# Antibody edits against SsrA-binding protein

The target was SsrA-binding protein from the Parcubacteria group, a partner of tmRNA in rescuing stalled ribosomes. Its site comprised several strands and nearby helices.

Target sequence: MKEYATNPKANFDYEILETVEAGLVLKGYEVKSIKTGKVSIKGSYVKIINGIPELIGATISPYQPSNMPETYDPQQTRKLLMSKKQINVLVGLSHSQGLTLIPLKLYENHHRVKLLVGVAKGKKKHDKRRSIKKKDLARARQRGITED

Starting antibody Fv: VH: QVQLTESGPGLVAPSQSLSITCTVSGFSLNFYQVHWVRQPPGKGLEWLVVIDLLDQKTYNSALKSRLSISKDNSKSQVFLKMNSLQTDDTAMYYCARGSTMQYWGQGTTLTVSS VL: DIELTQSPATLSVTPGDSVSLSCRASQSVDFYLHWYQQKSHESPRLLIKYATTLESGIPSRFSGSGSGTDFTLSINSVETEDFGMYFCQQYYLLRATFGGGTKLEIK

In silico complex, binder last:
């Protein structure tokens, strides 16, 4: 299985509760760009807007600028592929549970570009400090200050 | 309180099929994936299959031709089938909840013997 | 498939000792590595998720470190209830695999 991009700070910023695979609606030239490494999902996110799941903030740069439409936006939103039943499950999670959908990995499965999506909640500043500075807990109180 | 309970036939003959049920409570199958994992006597853990909250399924690649998984959210049940059983399929069979497998059932023993 | 190699196979210690258990992956699994404890006649118990995050209800003497291919489970001051089997498990993408386990036993 080939990997094309990762979200390197996902575990730092989020508590990942579940993961699911989604497809993407991509043009042929976008698929080529992804397969040649011209892609980043860093800082991107997934939202469901009016029942449409979208990858927002990902960058897919042209692999050959002369082969792209002149109006191509490397940071345009991309639709995710999933059934209406699947969309309704994720809408329920986002609204009733207060969870966020974050892209984790972009990869190839069954000869198609796929996105691994995390169902996650954001870490509070205090929680992030505990996960990073756990070994230094005894020193955290030497000045009587809590950063949170 | 989250609980998973496996139930199965206990003893089956070689070449027959296994059917095991995982009954869950304290959570909804709409929100969590469920894995099947087995452990032969005195040996380590072997991951078999997952069904996720979107009904997507992924199988152990060495066993995929013999495995199937399904679920019924209204009954809070996940079903494992395995065909063409052999004696080395003898194991404890567990179901486990979540991408990190944070909750496990107590397991059910399958013995494959003539 | 991604293979996980745990070492040592057996680790004999006295209560109060501090120990480290190793898990090595055949290819990078980033942070998608989890640690489980299994006592005799019990189901596995999640200790550490995503390489470093302590599961709720697990004592703070347990900690995880590493990323990519090399991971460590550390137990600071082993207690008598800590003896048993320890498994690492990767769930990098779509398929999970377990390591062969390390037996932590009383010296």
């Amino acid at each position: 299985m080939k990997e094309y991009a990762t979200n390197p700070k996902a575990n730092f910023d989020y508590e990942i509760l579940e993961t699911v695979e989604a497809g993407l609606v991509l043009k042929g030239y976008e698929v080529k760009s992804i397969k040649t490494g011209k892609v980043s999902i860093k800082g991107s996110y997934v939202k469901i807007i009016n029942g449409i799941p979208e990858l927002i903030g990902a960058t897919i740069s042209p692999y050959q600028p002369s082969n792209m439409p002149e109006t191509y936006d490397p940071q345009q939103t991309r639709k995710l592929l999933m059934s209406k039943k699947q969309i309704n499950v994720l809408v329920g999670l986002s609204h009733s549970q207060g969870l966020t959908l974050i892209p984790l990995k972009l990869y190839e499965n069954h000869h198609r570009v796929k996105l691994l999506v995390g169902v996650a909640k954001g870490k509070k500043k205090h929680d992030k400090r505990r996960s990073i500075k756990k070994k230094d807990l005894a020193r955290a109180r030497q000045r009587g200050i809590t950063e949170d | 309180q989250v609980q998973l309970t496996e139930s199965g036939p206990g003893l089956v003959a070689p070449s027959q099929s296994l059917s095991i049920t995982c009954t869950v409570s304290g959570f909804s199958l709409n929100f969590y994936q469920v894995h099947w994992v087995r452990q032969p006597p005195g040996k380590g853990l072997e991951w078999l299959v997952v069904i996720d909250l979107l009904d997507q399924k992924t199988y152990n690649s060495a066993l995929k031709s013999r495995l199937s998984i399904s679920k019924d959210n209204s009954k809070s049940q996940v079903f494992l089938k395995m065909n063409s059983l052999q004696t080395d399929d003898t194991a404890m069979y567990y179901c486990a909840r979540g991408s990190t497998m944070q909750y496990w059932g107590q397991g059910t023993t399958l013995t494959v013997s003539s | 498939d991604i293979e996980l190699t745990q070492s040592p196979a057996t680790l004999s210690v006295t209560p109060g000792d501090s120990v480290s258990l190793s898990c090595r992956a055949s290819q990078s699994v980033d942070f998608y590595l989890h640690w489980y404890q299994q006592k005799s006649h019990e189901s596995p118990r999640l200790l550490i998720k995503y390489a470093t995050t302590l599961e709720s209800g697990i004592p703070s003497r347990f900690s995880g470190s590493g990323s990519g291919t090399d991971f460590t489970l550390s137990i600071n001051s082993v207690e008598t209830e800590d003896f048993g089997m320890y498994f690492c498990q990767q769930y990098y993408l779509l398929r999970a695999t377990f390591g062969g386990g390390t037996k932590l036993e009383i010296k």

All structures and binding effects were computed, not measured. Numbering is sequential along each chain. Antibody residues carry VH or VL; all others are the target's.

## VH S to W at position 99, VL F to Y at position 31

VH S99, in CDR-H3, hydrogen-bonded to E18 and the T19 backbone, while VL F31 lay against N11 and I16. As a result of these edits, much predicted affinity was lost. No reliable pose emerged, plausibly because tryptophan was too bulky to sit so close to the strand.

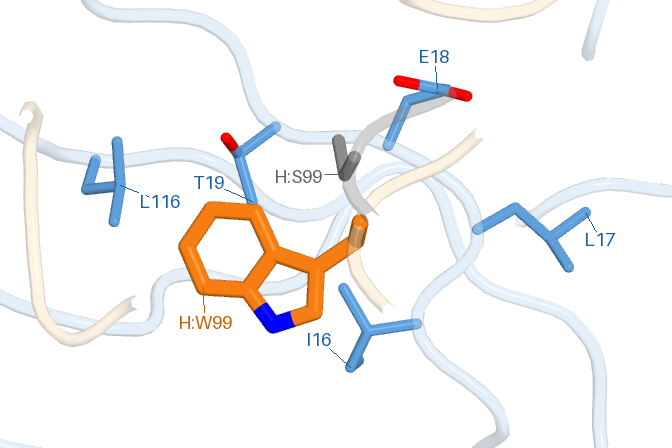
VH S (gray) to W (orange) at position 99 is shown with target E18 and T19 (blue). Each close-up shows one of several predicted models, with close polar atoms joined by dashes; a bond that most other predictions lack is treated as absent in the text.

## VL D to Y at position 30, VL L to D at position 54

VL D30 formed a salt bridge with K105; VL L54 had no lasting contact. The variant's modelled grip loosened greatly. VL Y30 touched T6 and VL D54 paired with K134, but K105 lost both its salt bridge and its hydrogen bond with VL Y92. The new contacts apparently could not compensate.

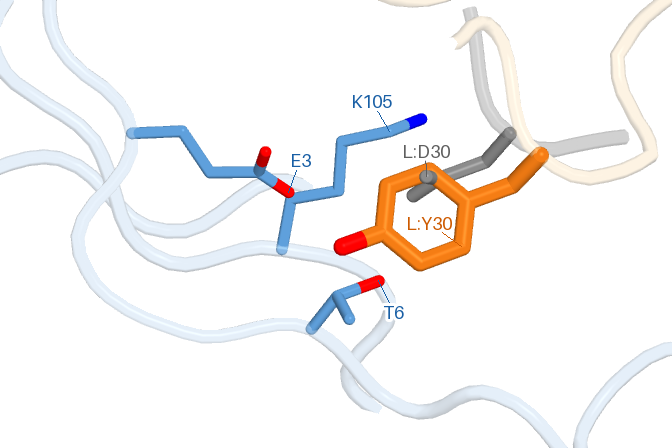
VL D to Y at position 30 appears with E3, T6 and K105.

## VH D to W at position 52, VL F to N at position 31

VH D52 grazed T19 and V20, and VL F31 covered N11 and I16. The variant showed sharply reduced predicted binding and could not be placed with confidence. Crowding by tryptophan, loss of the phenyl ring, or both may have been responsible.

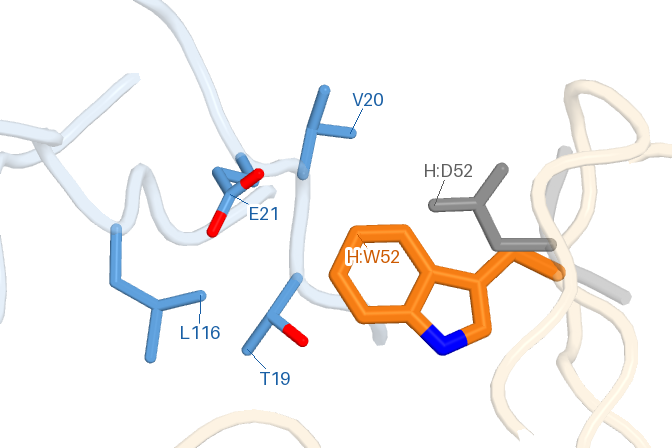
VH D to W at position 52 appears with T19, V20 and E21.

## VH G to S at position 98

Here serine replaced VH G98, which only brushed E18. Predicted binding was enhanced, and the variant became the parent. VH S98 hydrogen-bonded to E18, and VH F31 gained contact with G92. A small hydroxyl probably suited the space beside the carboxylate.

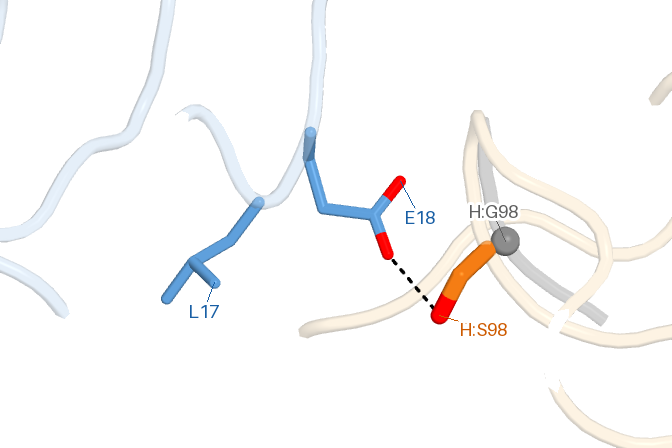
VH G to S at position 98 appears with L17 and E18.

## VL F to V at position 31, VL L to R at position 94

VL F31 touched N11 and I16, while VL L94 nestled among T19, V20, E21 and L116. With these edits, computed affinity fell. VL V31 kept only N11, VL R94 kept E21 and L116, and the VL D30 salt bridge disappeared. Thinner hydrophobic packing likely outweighed new hydrogen bonds from VH Q33.

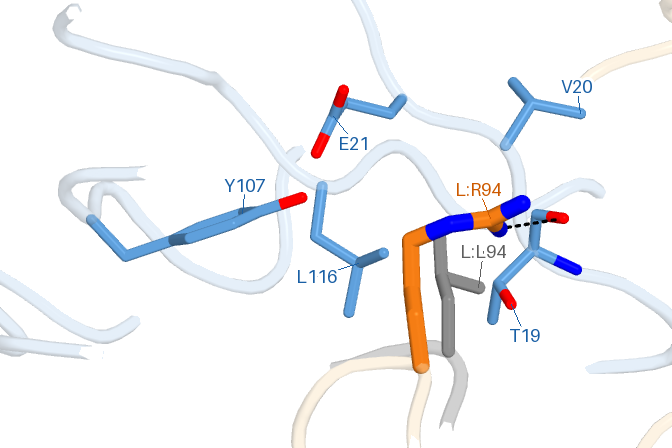
VL L to R at position 94 appears with T19, V20, E21 and L116.

## VL Y to M at position 50

VL Y50 packed against N11 and I16 and hydrogen-bonded to both. The predicted grip neither tightened nor loosened appreciably, so the parent stayed. VL M50 touched only N11, and the pose shifted. New contacts, including VL L93 against L116, may have offset the losses.

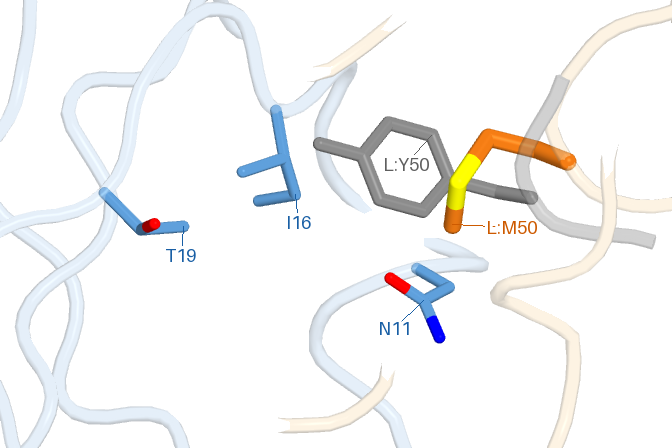
VL Y to M at position 50 appears with N11 and I16.

## VH N to M at position 30, VL K to H at position 49

VH N30 scarcely reached V89, and the framework residue VL K49 formed a salt bridge with E15. The variant showed improved predicted binding, and both edits were carried forward. VH M30 packed against V89, VH D52 settled against V20, and VL H49 made no persistent contact. Methionine plausibly suited the nonpolar helix surface, though neither edit was tested alone.

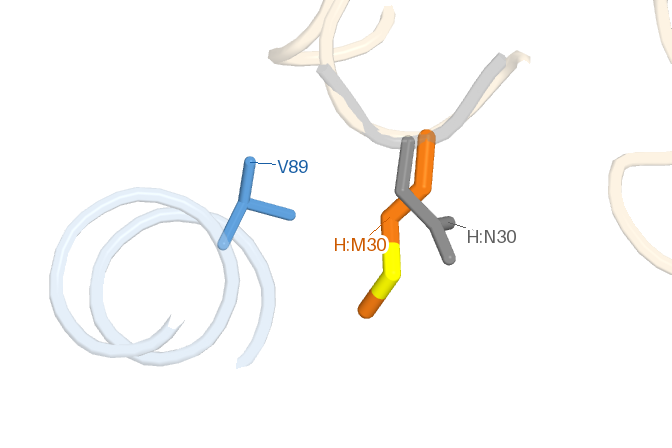
VH N to M at position 30 appears with V89, the old binder overlaid on the new pose.

## VL F to Y at position 31, VL L to N at position 94

These edits altered VL F31, beside N11 and I16, and VL L94, against T19, V20, E21 and L116. Modelled binding was diminished. VL Y31 kept both partners, but VL N94 traded its packing for a hydrogen bond to T19, and VH M30 and VH F31 left V89. Lost nonpolar contact was the likely cost.

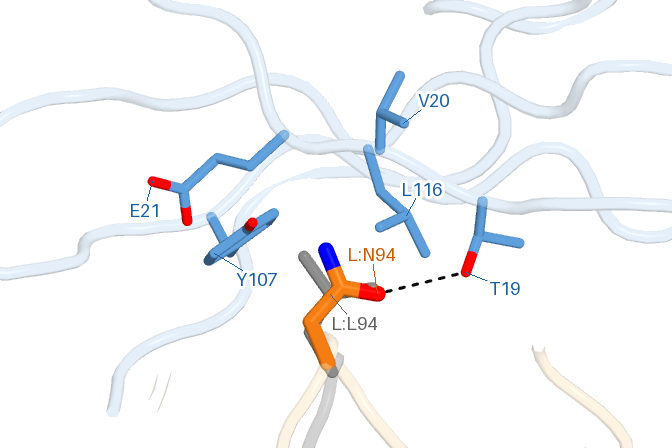
VL L to N at position 94 appears with T19, V20, E21 and L116.

## VL Y to F at position 50, VL L to E at position 93

VL Y50 lay on N11 and I16, hydrogen-bonding to the latter's backbone; VL L93 touched M1, K105 and Y107. The edits brought a large loss of predicted affinity and left no dependable pose. Since methionine had been tolerated in place of VL Y50, putting a charge into leucine's packing site seemed the likelier cause.

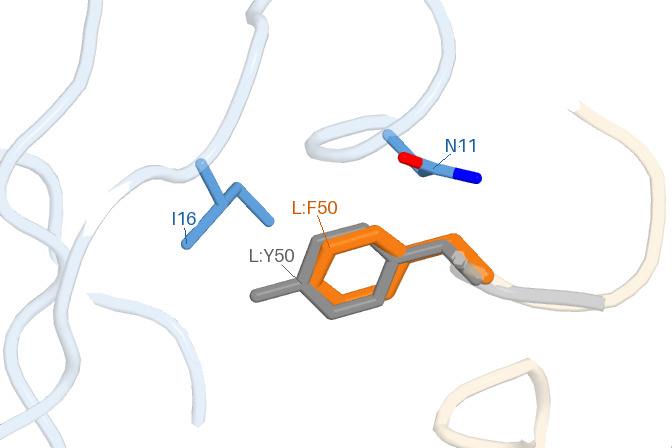
VL Y to F at position 50 appears with N11 and I16, overlaid on the parent's pose.

## VL Y to D at position 91, VL L to I at position 94

VL Y91 skimmed T19, and VL L94 rested on T19, V20, E21 and L116. The computed grip loosened drastically. No trustworthy pose was available to explain why. Removing the ring or moving the side-chain branch might have distorted CDR-L3.

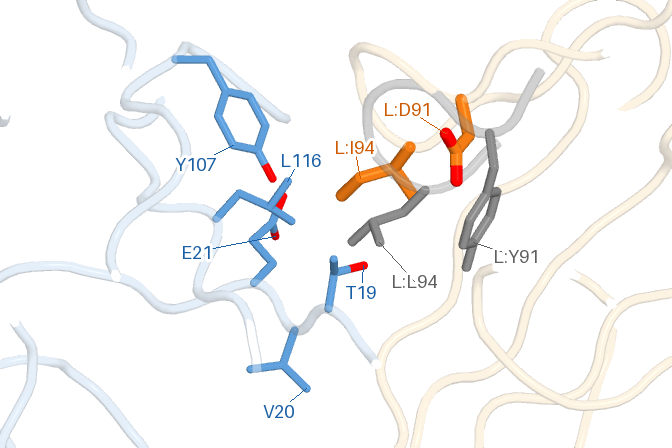
VL Y to D at position 91 and L to I at position 94 appear with T19, V20 and L116.

## VH L to I at position 54, VL Y to A at position 92

VH L54 contacted V20, Q86, V89 and L90, while VL Y92 packed and hydrogen-bonded with E3 and K105. The variant showed reduced predicted binding. VH I54 no longer reached L90, VL A92 made only a backbone hydrogen bond to K105, and VL D30 approached the similarly charged E3. Lost packing and repulsion probably both contributed.

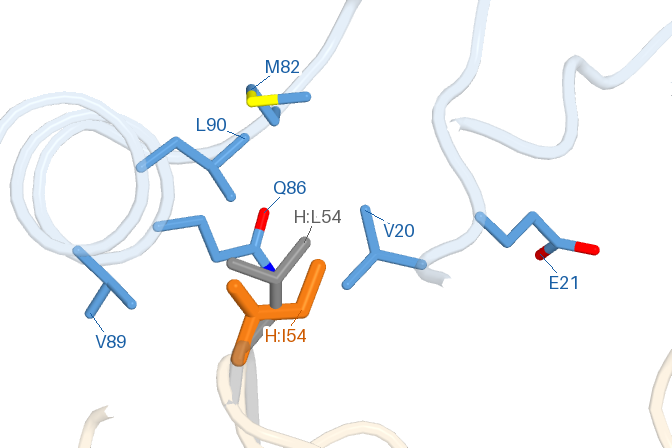
VH L to I at position 54 appears with V20, Q86, V89 and L90.

## VH F to L at position 31, VH D to S at position 52

Here smaller residues replaced VH F31, which spanned V89, G92 and L93, and VH D52, which touched V20. Predicted binding was greatly diminished, and the pose was uncertain. The replacements may have left gaps against helix and strand.

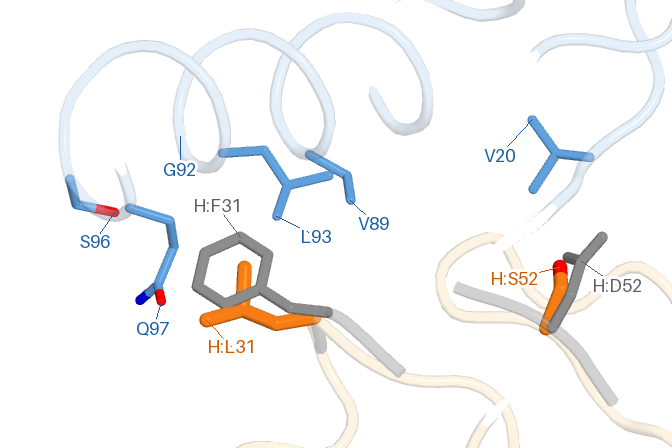
VH F to L at position 31 and D to S at position 52 appear on the parent's pose with V20, V89 and L93.

## VL F to Y at position 31

VL F31 sat against N11 and I16. As a result of this edit alone, predicted affinity was essentially neither gained nor lost, and the parent was kept. VL Y31 touched only N11. The added hydroxyl seemed harmless, suggesting that the earlier variants carrying it suffered mainly from their other edits.

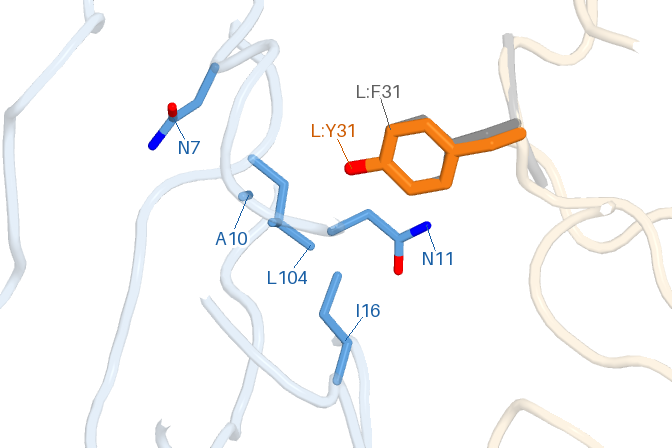
VL F to Y at position 31 appears with N11 and I16.

## VH Q to S at position 33, VH S to A at position 99

VH Q33 and VH S99 each hydrogen-bonded to E18 and T19. The modelled grip tightened, and both edits were kept. VH S33 bonded to E18 through backbone and side chain, and VH A99 retained packing and a backbone bond there. The T19 bonds vanished, as did that between VH S98 and E18, so contacts alone did not explain the gain. Smaller side chains may together have accommodated E18 better.

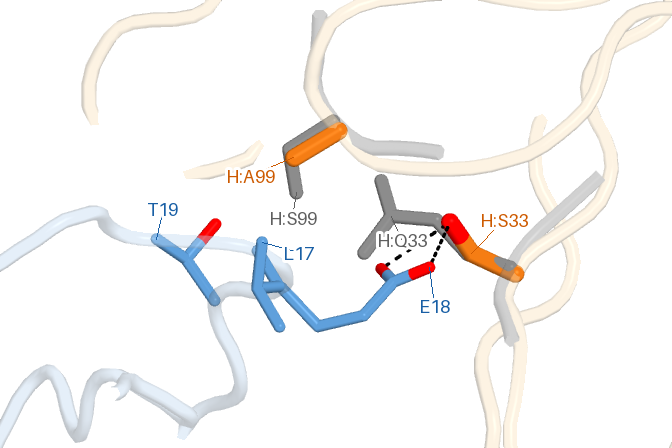
VH Q to S at position 33 and S to A at position 99 appear with E18 and T19.

## The final design and what the target favored

This last variant was the best, with a confidently modelled interface and far better predicted binding than the start. It carried VH M30, VH S33, VH S98, VH A99 and VL H49.

Final sequences: VH: QVQLTESGPGLVAPSQSLSITCTVSGFSLMFYSVHWVRQPPGKGLEWLVVIDLLDQKTYNSALKSRLSISKDNSKSQVFLKMNSLQTDDTAMYYCARSATMQYWGQGTTLTVSS VL: DIELTQSPATLSVTPGDSVSLSCRASQSVDFYLHWYQQKSHESPRLLIHYATTLESGIPSRFSGSGSGTDFTLSINSVETEDFGMYFCQQYYLLRATFGGGTKLEIK

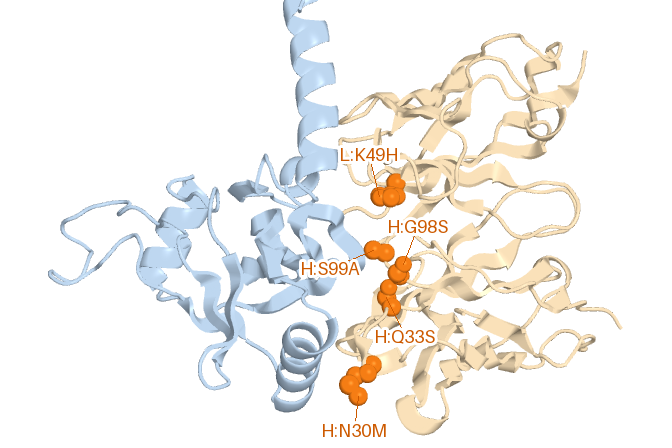
The final complex shows the target in pale blue, the binder in pale orange and changed side chains as orange spheres.

The predictions favored small residues around E18, with hydrogen bonds from VH S33 and the VH A99 backbone. They favored hydrophobic VH M30, VH F31, VH L53 and VH L54 against the helix bearing V89, and leucines at VL positions 93 and 94 against the strands. At the edges, acidic VH D55 and VL D30 paired with K85 and K105, and aromatic VL Y92 bridged E3 and K105. Near N11, tyrosine was tolerated at VL position 31 and methionine at VL position 50.

Judging from paired edits, the predictions disfavored tryptophan at VH positions 52 and 99, polar or charged replacements for the CDR-L3 leucines, shrinking the interface aromatics VH F31 and VL Y92, and removing the acidic partner of K105.